Designing a nanobody against calpain-13

The target is the protease core of human calpain-13 (UniProt Q6MZZ7), a member of the calpain family of cysteine proteases. The site is its catalytic cleft and the loops, helices and strands around it.

Target sequence: TFKDETFPAADSSIGQKLLQEKRLSNVIWKRPQDLPGGPPHFILDDISRFDIQQGGAADCWFLAALGSLTQNPQYRQKILMVQSFSHQYAGIFRFRFWQCGQWVEVVIDDRLPVQGDKCLFVRPRHQNQEFWPCLLEKAYAKLLGSYSDLHYGFLEDALVDLTGGVITNIHLHSSPVDLVKAVKTATKAGSLITCATPSGPTDTAQAMENGLVSLHAYTVTGAEQIQYRRGWEEIISLWNPWGWGEAEWRGRWSDGSQEWEETCDPRKSQLHKKREDGEFWMSCQDFQQKFIAMFICSEI

Starting nanobody: QVQLVESGGGLVQPGGSLRLSCAASGFTTSTFRSYTLGWFRQAPGQGLEAVAAITSSGDRTYYADSVKGRFTISRDNSKNTLYLQMNSLRAEDTAVYYCAAHPGYGSYYTELYDYWGQGTLVTVSS

Computed backbone of the complex, before any changes:
Amino acid sequence: TFKDETFPAADSSIGQKLLQEKRLSNVIWKRPQDLPGGPPHFILDDISRFDIQQGGAADCWFLAALGSLTQNPQYRQKILMVQSFSHQYAGIFRFRFWQCGQWVEVVIDDRLPVQGDKCLFVRPRHQNQEFWPCLLEKAYAKLLGSYSDLHYGFLEDALVDLTGGVITNIHLHSSPVDLVKAVKTATKAGSLITCATPSGPTDTAQAMENGLVSLHAYTVTGAEQIQYRRGWEEIISLWNPWGWGEAEWRGRWSDGSQEWEETCDPRKSQLHKKREDGEFWMSCQDFQQKFIAMFICSEI
Amino acid sequence: QVQLVESGGGLVQPGGSLRLSCAASGFTTSTFRSYTLGWFRQAPGQGLEAVAAITSSGDRTYYADSVKGRFTISRDNSKNTLYLQMNSLRAEDTAVYYCAAHPGYGSYYTELYDYWGQGTLVTVSS
């Protein structure tokens, strides 16, 4: 099986920042077939954002962009290609990123950094059976230099590296924006949409009492005008790349809130799905107050 | 209110070096270390151009292609200060340089920066 000499299964590929900050010791590297959970798959089901679960790197800026990308078949196909752990398997995987005006192929071996029986970074879904997100994260780490170089990057970089597109930046506190129209228009065009919360009291992401995470990036997954009481409200859906309901919004239109019980909108059951998968709704008013920026990345 | 004050500008010959500093003060609920910081410049008759940016932790940096390899951005969170070391200066580096701060996740687009200094003039001329 292939062993990548340029991004080896060693501490240099993790980088000192994460080794020190997370106090990592005794890190071992395993191929997916050596992890518990049965035969590994590159893609087990259709590709979706719910296959992604952020791990020990603070790379929500990349994973939020990736979450949005999973809804665009052209970019999915360009990035992921057809690969497997069975047909012509040699422990080698490849991915494409946009760099300096062209698509560049990044080749990795499939040895993943592990502590105990769990991946340290993005974790495989379906009981350790689906590995495309783990391997894509490793490839991006290789592109940038190490897993430590994924730590708190620039939001624009991930969007461009995945698409080669052009970014529109919206400062949510500085100018009016018709959020529902903007999100619907961008979604129809196949654009990637991400957003970010402002800084909290420290230089790291922290879960807050309202369920949002400070200094954190989210995928924007939809926006709707919804019938509520004797009028209409505008709501926006977001996905947290942490991947579980550990920190989901707890305010208006959150899972379990009174707003969902009281709305008579006929789309209620379509829009509101009570799952602890990191996806949630909030009012557009709350969104503009609690978030600072939204990014739309479109084809040239 | 957050205030940013640049210093270190002046006249320098081509090939020379300058070090710009930006002192920050006036924080309310957030500390200096939680901001993304950047240097921007505006040459006569031109728009603002991002020169360099640095994330809150200081671990990631952005540089415009025109300055990559010649300029170095850094921050000292203990002194609430942002720096720009400019080496191998060229006439086209002549501009007013602005320090700016974004109270959010890392970005180098001007539209997202809320707090701006008044600028310091750098003139590169023989």

All structures and binding outcomes here are computed predictions, and none comes from an assay. Numbering is sequential along each chain, not by an antibody scheme. Residues belong to the nanobody unless marked as the target's, and the parent sequence is the best design so far.

1. Q: In CDR3, Ser107 hydrogen-bonds to target Glu156, while Tyr108 lies against target Phe154 and bonds to target Glu156 and Asp157. What happens with leucine in place of Ser107 and valine in place of Tyr108?

A: The mutant ranks far worse and is dropped. It cannot be placed reliably on the target. Two nonpolar side chains probably suit this acidic patch poorly, though their effects cannot be separated.

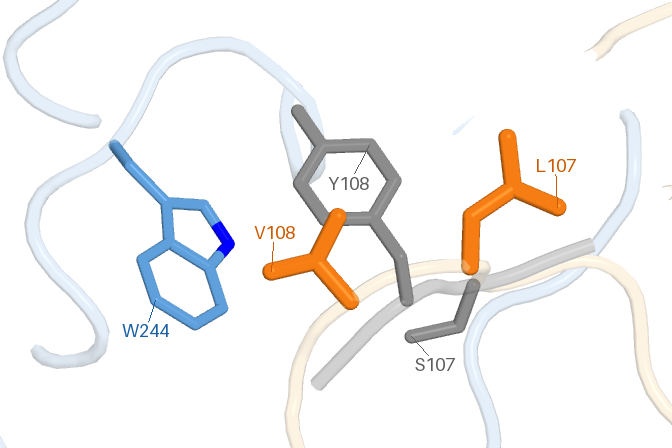
Leu107 and Val108 near target Trp244, with the parent overlaid on the mutant's pose (old side chains gray, new ones orange, target residues blue). Only one of the repeated predictions is pictured each time, with dashes for its possible hydrogen bonds; a bond that most other predictions lack is treated as absent in the text.

2. Q: Asp59 in CDR2 forms a salt bridge with target Lys17, and Ser107 bonds to target Glu156. How does a mutant fare with glycine in place of Asp59 and threonine in place of Ser107?

A: Predicted binding is stronger, and this becomes the parent sequence. Thr107 keeps the bond, while Gly59 gives up the salt bridge. Thr55 now meets target Gly153, and Tyr105 bonds to the backbone of target Ala58. The loops may settle better, through either mutation or both.

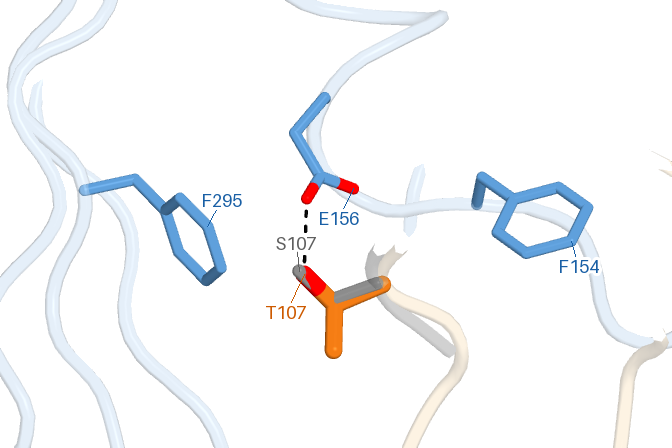
Threonine in place of Ser107, with target Phe154, Glu156 and Phe295.

3. Q: Thr61 in CDR2 grazes target Phe154, Thr107 bonds to target Glu156, and Tyr109 rests on target Glu156, Ile167 and Asn169. What follows from tryptophan in place of Thr61, valine in place of Thr107 and glutamate in place of Tyr109?

A: Predicted binding is far weaker, so the parent stays. No trustworthy arrangement of the complex emerges. Plausible causes include the lost hydroxyl at 107, a negative charge beside target Glu156, and tryptophan's bulk.

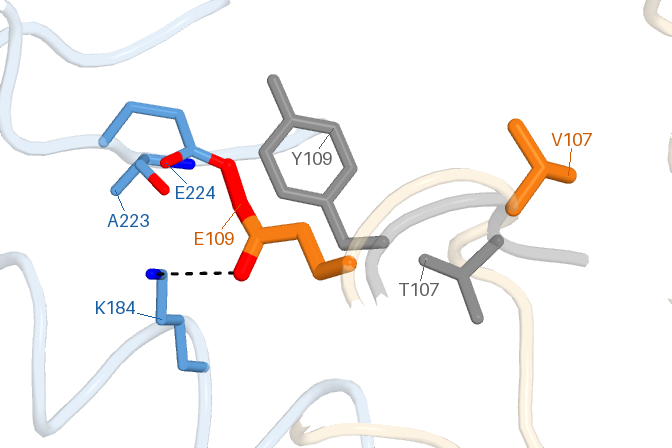
Glu109 and Val107 with target Lys184, Ala223 and Glu224, the parent overlaid on the mutant's pose.

4. Q: Ser30 in CDR1 brushes target Gly200, and Ser56 in CDR2 skims target Tyr152 and Leu215. In CDR3, Glu111 contacts target Asn169, and Leu112 covers target Asn169, His171, Ala293 and Phe295. What about tyrosine in place of Ser30, asparagine in place of Ser56, aspartate in place of Glu111 and methionine in place of Leu112?

A: This mutant ranks better, and all four mutations are carried forward. Tyr30 lies along target Ser199, Gly200 and Pro201, and Met112 fits against target Asn169, Ile170, His171 and Ala293. Asn56 and Asp111 hardly reach the target. The ring's broader surface or methionine's flexibility may help, but neither is tested alone.

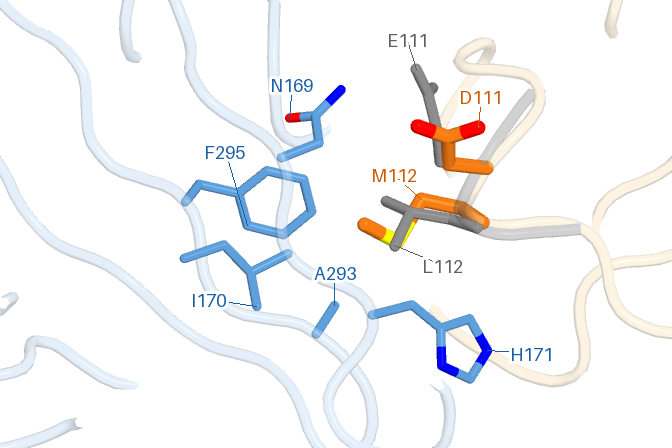
Met112 and Asp111 with target Asn169, Ile170, His171, Ala293 and Phe295.

5. Q: Tyr30 and Ser34 hold the target loop around Ser199, His102 leans on target Ile292, and target His171 bonds to Asp114 and grazes Asp111. What is the effect of methionine in place of Tyr30, alanine in place of Ser34, proline in place of His102, asparagine in place of Asp111 and threonine in place of Asp114?

A: The result ranks far worse and is discarded. Met30 keeps the loop contacts and Asn111 bonds to target Asn169, but Ala34 and Thr114 lose their predecessors' hydrogen bonds, and Pro102 leaves the target. Losses on both sides of the site probably outweigh the gains.

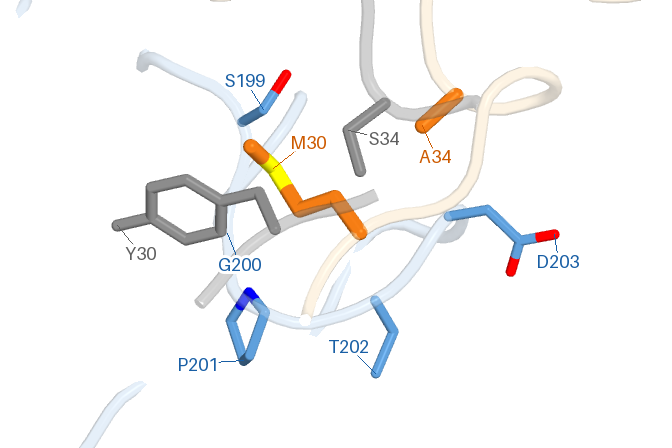
Met30 and Ala34 beside the target loop from Ser199 to Asp203.

6. Q: Thr31 and Asn56 only just reach target Asp203, whereas Tyr105 fills the cleft among target Cys60, Trp61, Tyr152, Leu155, Leu215 and His216. What comes of proline in place of Thr31, histidine in place of Asn56 and tryptophan in place of Tyr105?

A: Predicted binding is about the same, and the parent is retained. Pro31 meets target Pro201, and His56 sits against target Tyr152 and Leu215 while bonding to the backbone of target Asp203. Trp105 loses target His216 and moves its hydrogen bond from target Ala58 to Gly153. The mutations may each be neutral, or they may cancel.

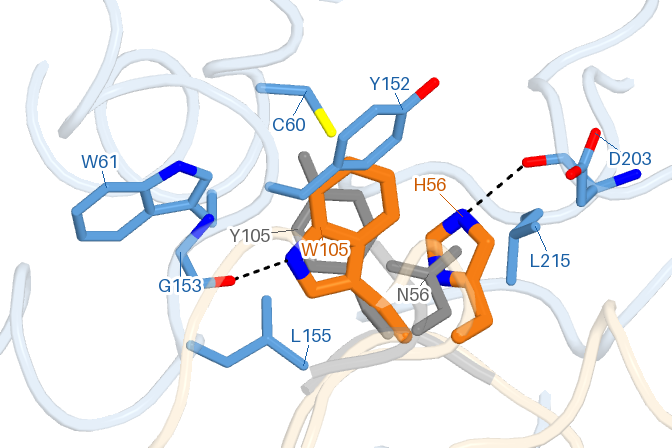
Trp105 and His56 with target Cys60, Trp61, Tyr152, Gly153, Asp203 and Leu215.

7. Q: Gly106 in CDR3 shares a backbone hydrogen bond with target Leu155. How does alanine in place of Gly106 rank?

A: It ranks level with the parent and is not adopted. The bond survives and the methyl group touches target Phe154, while other contacts shift, with Arg60 leaving that ring. There seems to be room for a methyl but no net benefit.

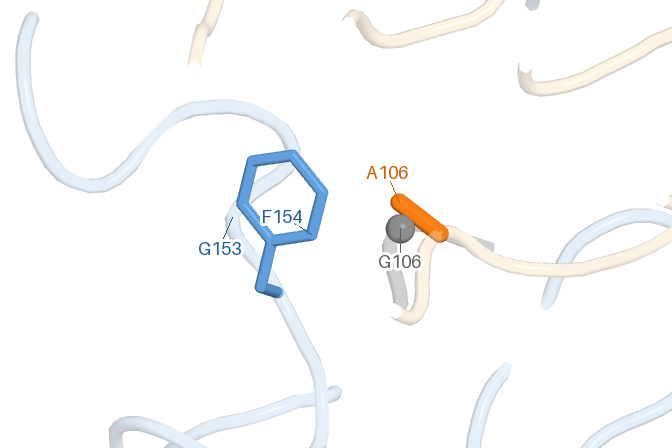
Alanine in place of Gly106, with target Gly153 and Phe154.

8. Q: Leu37 makes no lasting target contact, and Asn56 sits at the edge of target Tyr152, Asp203 and Leu215. What do methionine in place of Leu37 and arginine in place of Asn56 do?

A: They weaken predicted binding, so neither is kept. Arg56 forms a salt bridge with target Asp203, but Pro103 and Gly104 lose backbone hydrogen bonds to target Ser199. The long arginine may disturb that target loop, or Met37 may alter the nanobody's own packing.

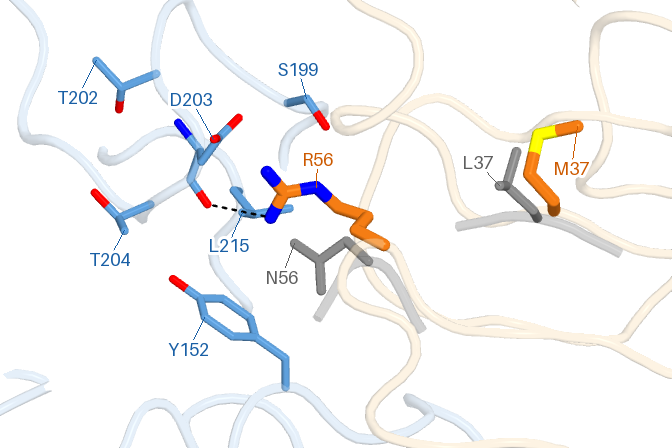
Arg56 and Met37 with target Tyr152, Ser199, Asp203 and Leu215.

9. Q: The backbones of Ser34 and Gly104 bond to target Ser199, Thr55 touches target Gly153 and Phe154, and Tyr109 and Met112 both contact target Asn169. What results from asparagine in place of Ser34, valine in place of Thr55, serine in place of Gly104, glutamine in place of Tyr109 and valine in place of Met112?

A: Much weaker binding is predicted, and the parent stands. Asn34 and Val55 preserve the old contacts, Gln109 bonds to target Glu156 and Asn169, and Val112 trades target Ile170 and Ala293 for Phe295. Ser104 bonds to target Thr197, while it and Pro103 each lose a bond to target Ser199. That loss echoes the previous mutant and may matter, as may the smaller side chains at 109 and 112.

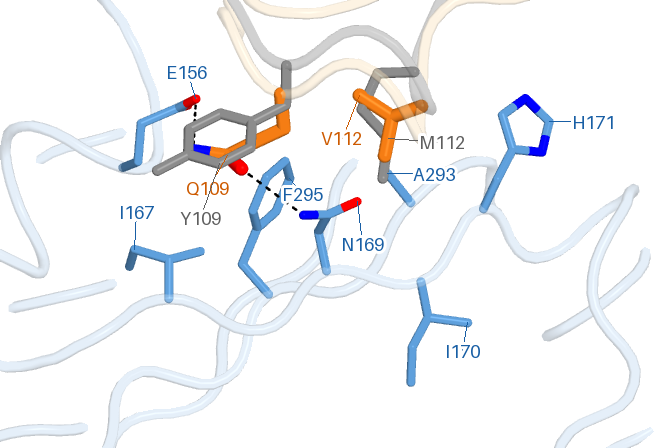
Val112 and Gln109 with target Glu156, Asn169, His171 and Phe295.

10. Q: Thr29 touches target Pro201, Ser34 bonds to target Ser199 and Thr202, Thr31 and Asn56 graze target Asp203, and Gly38 has no stable contact. What happens with serine in place of Thr29, proline in place of Thr31, threonine in place of Ser34, alanine in place of Gly38 and histidine in place of Asn56?

A: The mutant ranks better and takes over as the parent sequence. Ser29 and Ala38 make no steady contact, but Pro31 rests on target Pro201. Thr34 adds a side-chain bond to target Ser199 and lies against target Thr202 and Asp203, and His56 repeats its contacts from mutant 6. A closer fit to this loop is the likely reason, although Pro31 and His56 bring no net gain when paired with Trp105.

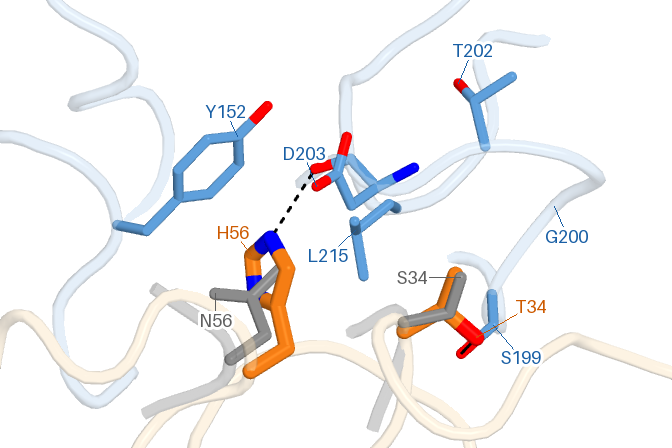
Thr34 and His56 with target Tyr152, Ser199, Thr202, Asp203 and Leu215.

11. Q: Ser57 in CDR2 lightly touches target Lys17, His151 and Tyr152. What does glutamine in place of Ser57 do?

A: It leaves the ranking essentially unchanged and is not kept. Gln57 meets target Tyr152 and bonds to target Lys17 and the backbone of target Asp203, but Arg60 loses its salt bridge to target Asp157. The new bonds may merely offset that loss, or replace bonds to water.

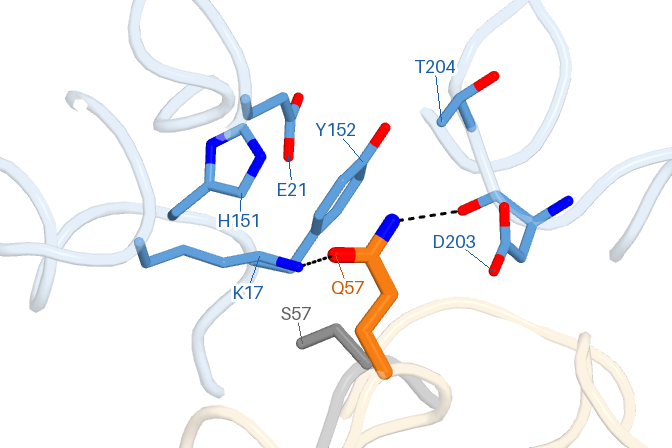
Glutamine in place of Ser57, with target Lys17, Tyr152 and Asp203.

12. Q: Tyr30 lies on target Ser199 and Gly200, and Tyr108 engages target Phe154, Glu156 and Asp157. How do glutamine in place of Tyr30 and lysine in place of Tyr108 compare?

A: Predicted binding holds steady, and the parent remains. Gln30 bonds to the backbone of target Ser199. Lys108 keeps tyrosine's packing and forms a salt bridge with target Asp157, while Thr34 and Thr107 each lose a hydrogen bond. Lysine's long chain and charged tip apparently stand in for the ring and hydroxyl.

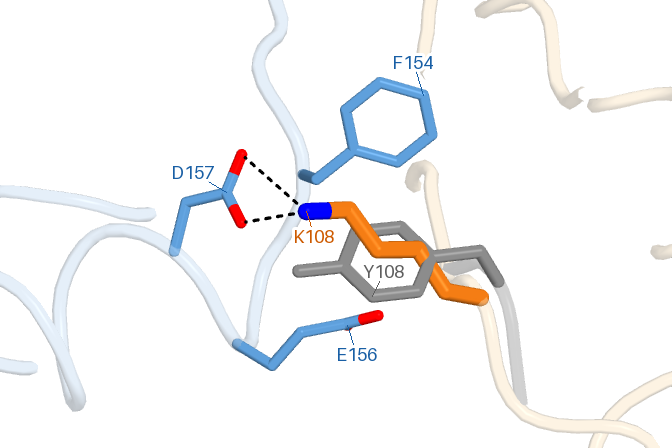
Lysine in place of Tyr108, with target Phe154, Glu156 and Asp157.

13. Q: Ala38 and Thr110 have no persistent target contact, and Ser57 skims target Tyr152. What about glycine in place of Ala38, tyrosine in place of Ser57 and proline in place of Thr110?

A: The mutant ranks much like the parent, which stays. Tyr57 bonds to target Glu21 and lies against target Tyr152 and Asp203, while His56 lets go of target Asp203. The two neighbours may compete for one surface.

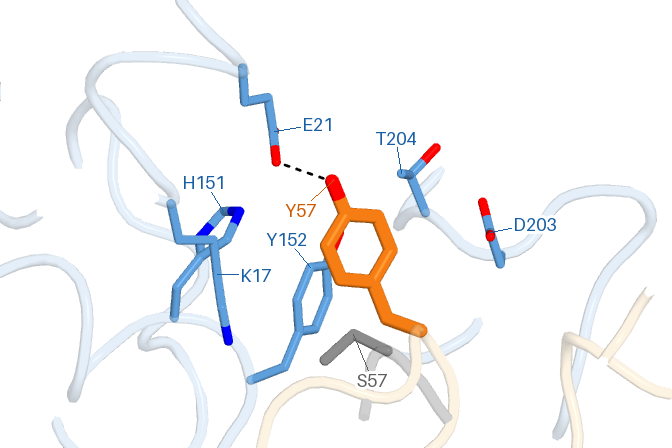
Tyrosine in place of Ser57, with target Glu21, Tyr152 and Asp203.

14. Q: With Ser57 just reaching target Lys17 and Thr110 lacking steady contact, what follows from glutamine in place of Ser57 and proline in place of Thr110?

A: Predicted binding scarcely moves, and neither mutation is adopted. Gln57 makes the same contacts as in mutant 11, and Arg60 again loses its salt bridge. The comparison suggests that Pro110 is roughly neutral.

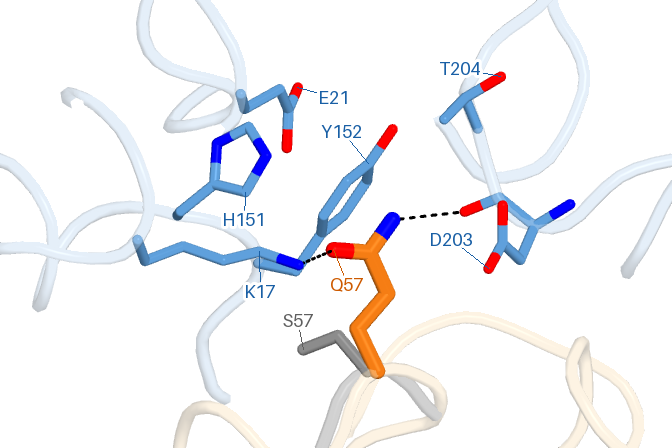
Gln57 with target Lys17, Glu21, His151, Tyr152 and Asp203.

The best design is mutant 10, which also carries the mutations of mutant 2 and, apart from Asn56, those of mutant 4. It ranks far better than the start, and its interface is predicted with confidence.

Final sequence: QVQLVESGGGLVQPGGSLRLSCAASGFTSYPFRTYTLAWFRQAPGQGLEAVAAITHSGGRTYYADSVKGRFTISRDNSKNTLYLQMNSLRAEDTAVYYCAAHPGYGTYYTDMYDYWGQGTLVTVSS

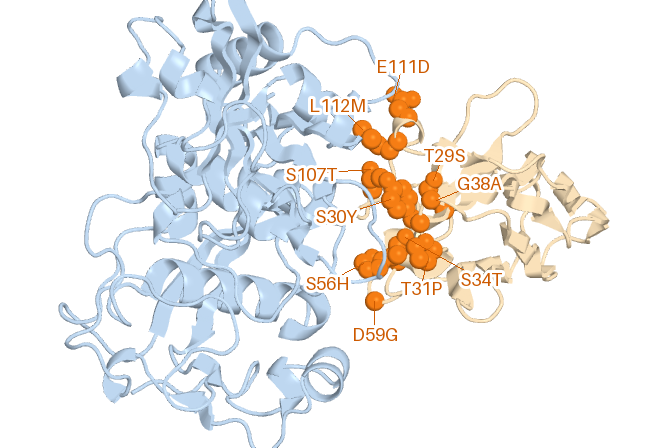
The final complex, with the target pale blue, the nanobody pale orange and side chains that differ from the start as orange spheres.

The predictions favor a binder whose CDR3 carries the interface, with an aromatic side chain at 105 in the cleft and small residues at 104 and 106 whose backbones bond to target Ser199 and Leu155. Facing target Glu156 and Asp157, they favor a hydroxyl at 107 and a long side chain with a hydrogen-bond donor at 108. Tyr109, Met112 and Asp114 cover the target strand around Asn169 and His171, His102 rests on target Ile292, and CDR2 surrounds target Phe154. Tyr30, Pro31, Thr34 and His56 together fit the target loop from Ser199 to Asp203, while positions 57 and 110 tolerate the changes tried.

The features to avoid, each seen only alongside other mutations, are nonpolar residues at 107 and 108, an acid at 109, and changes that cost the backbone bonds to target Ser199. An added hydrogen bond or salt bridge does not by itself strengthen predicted binding, so each needs weighing against what it displaces.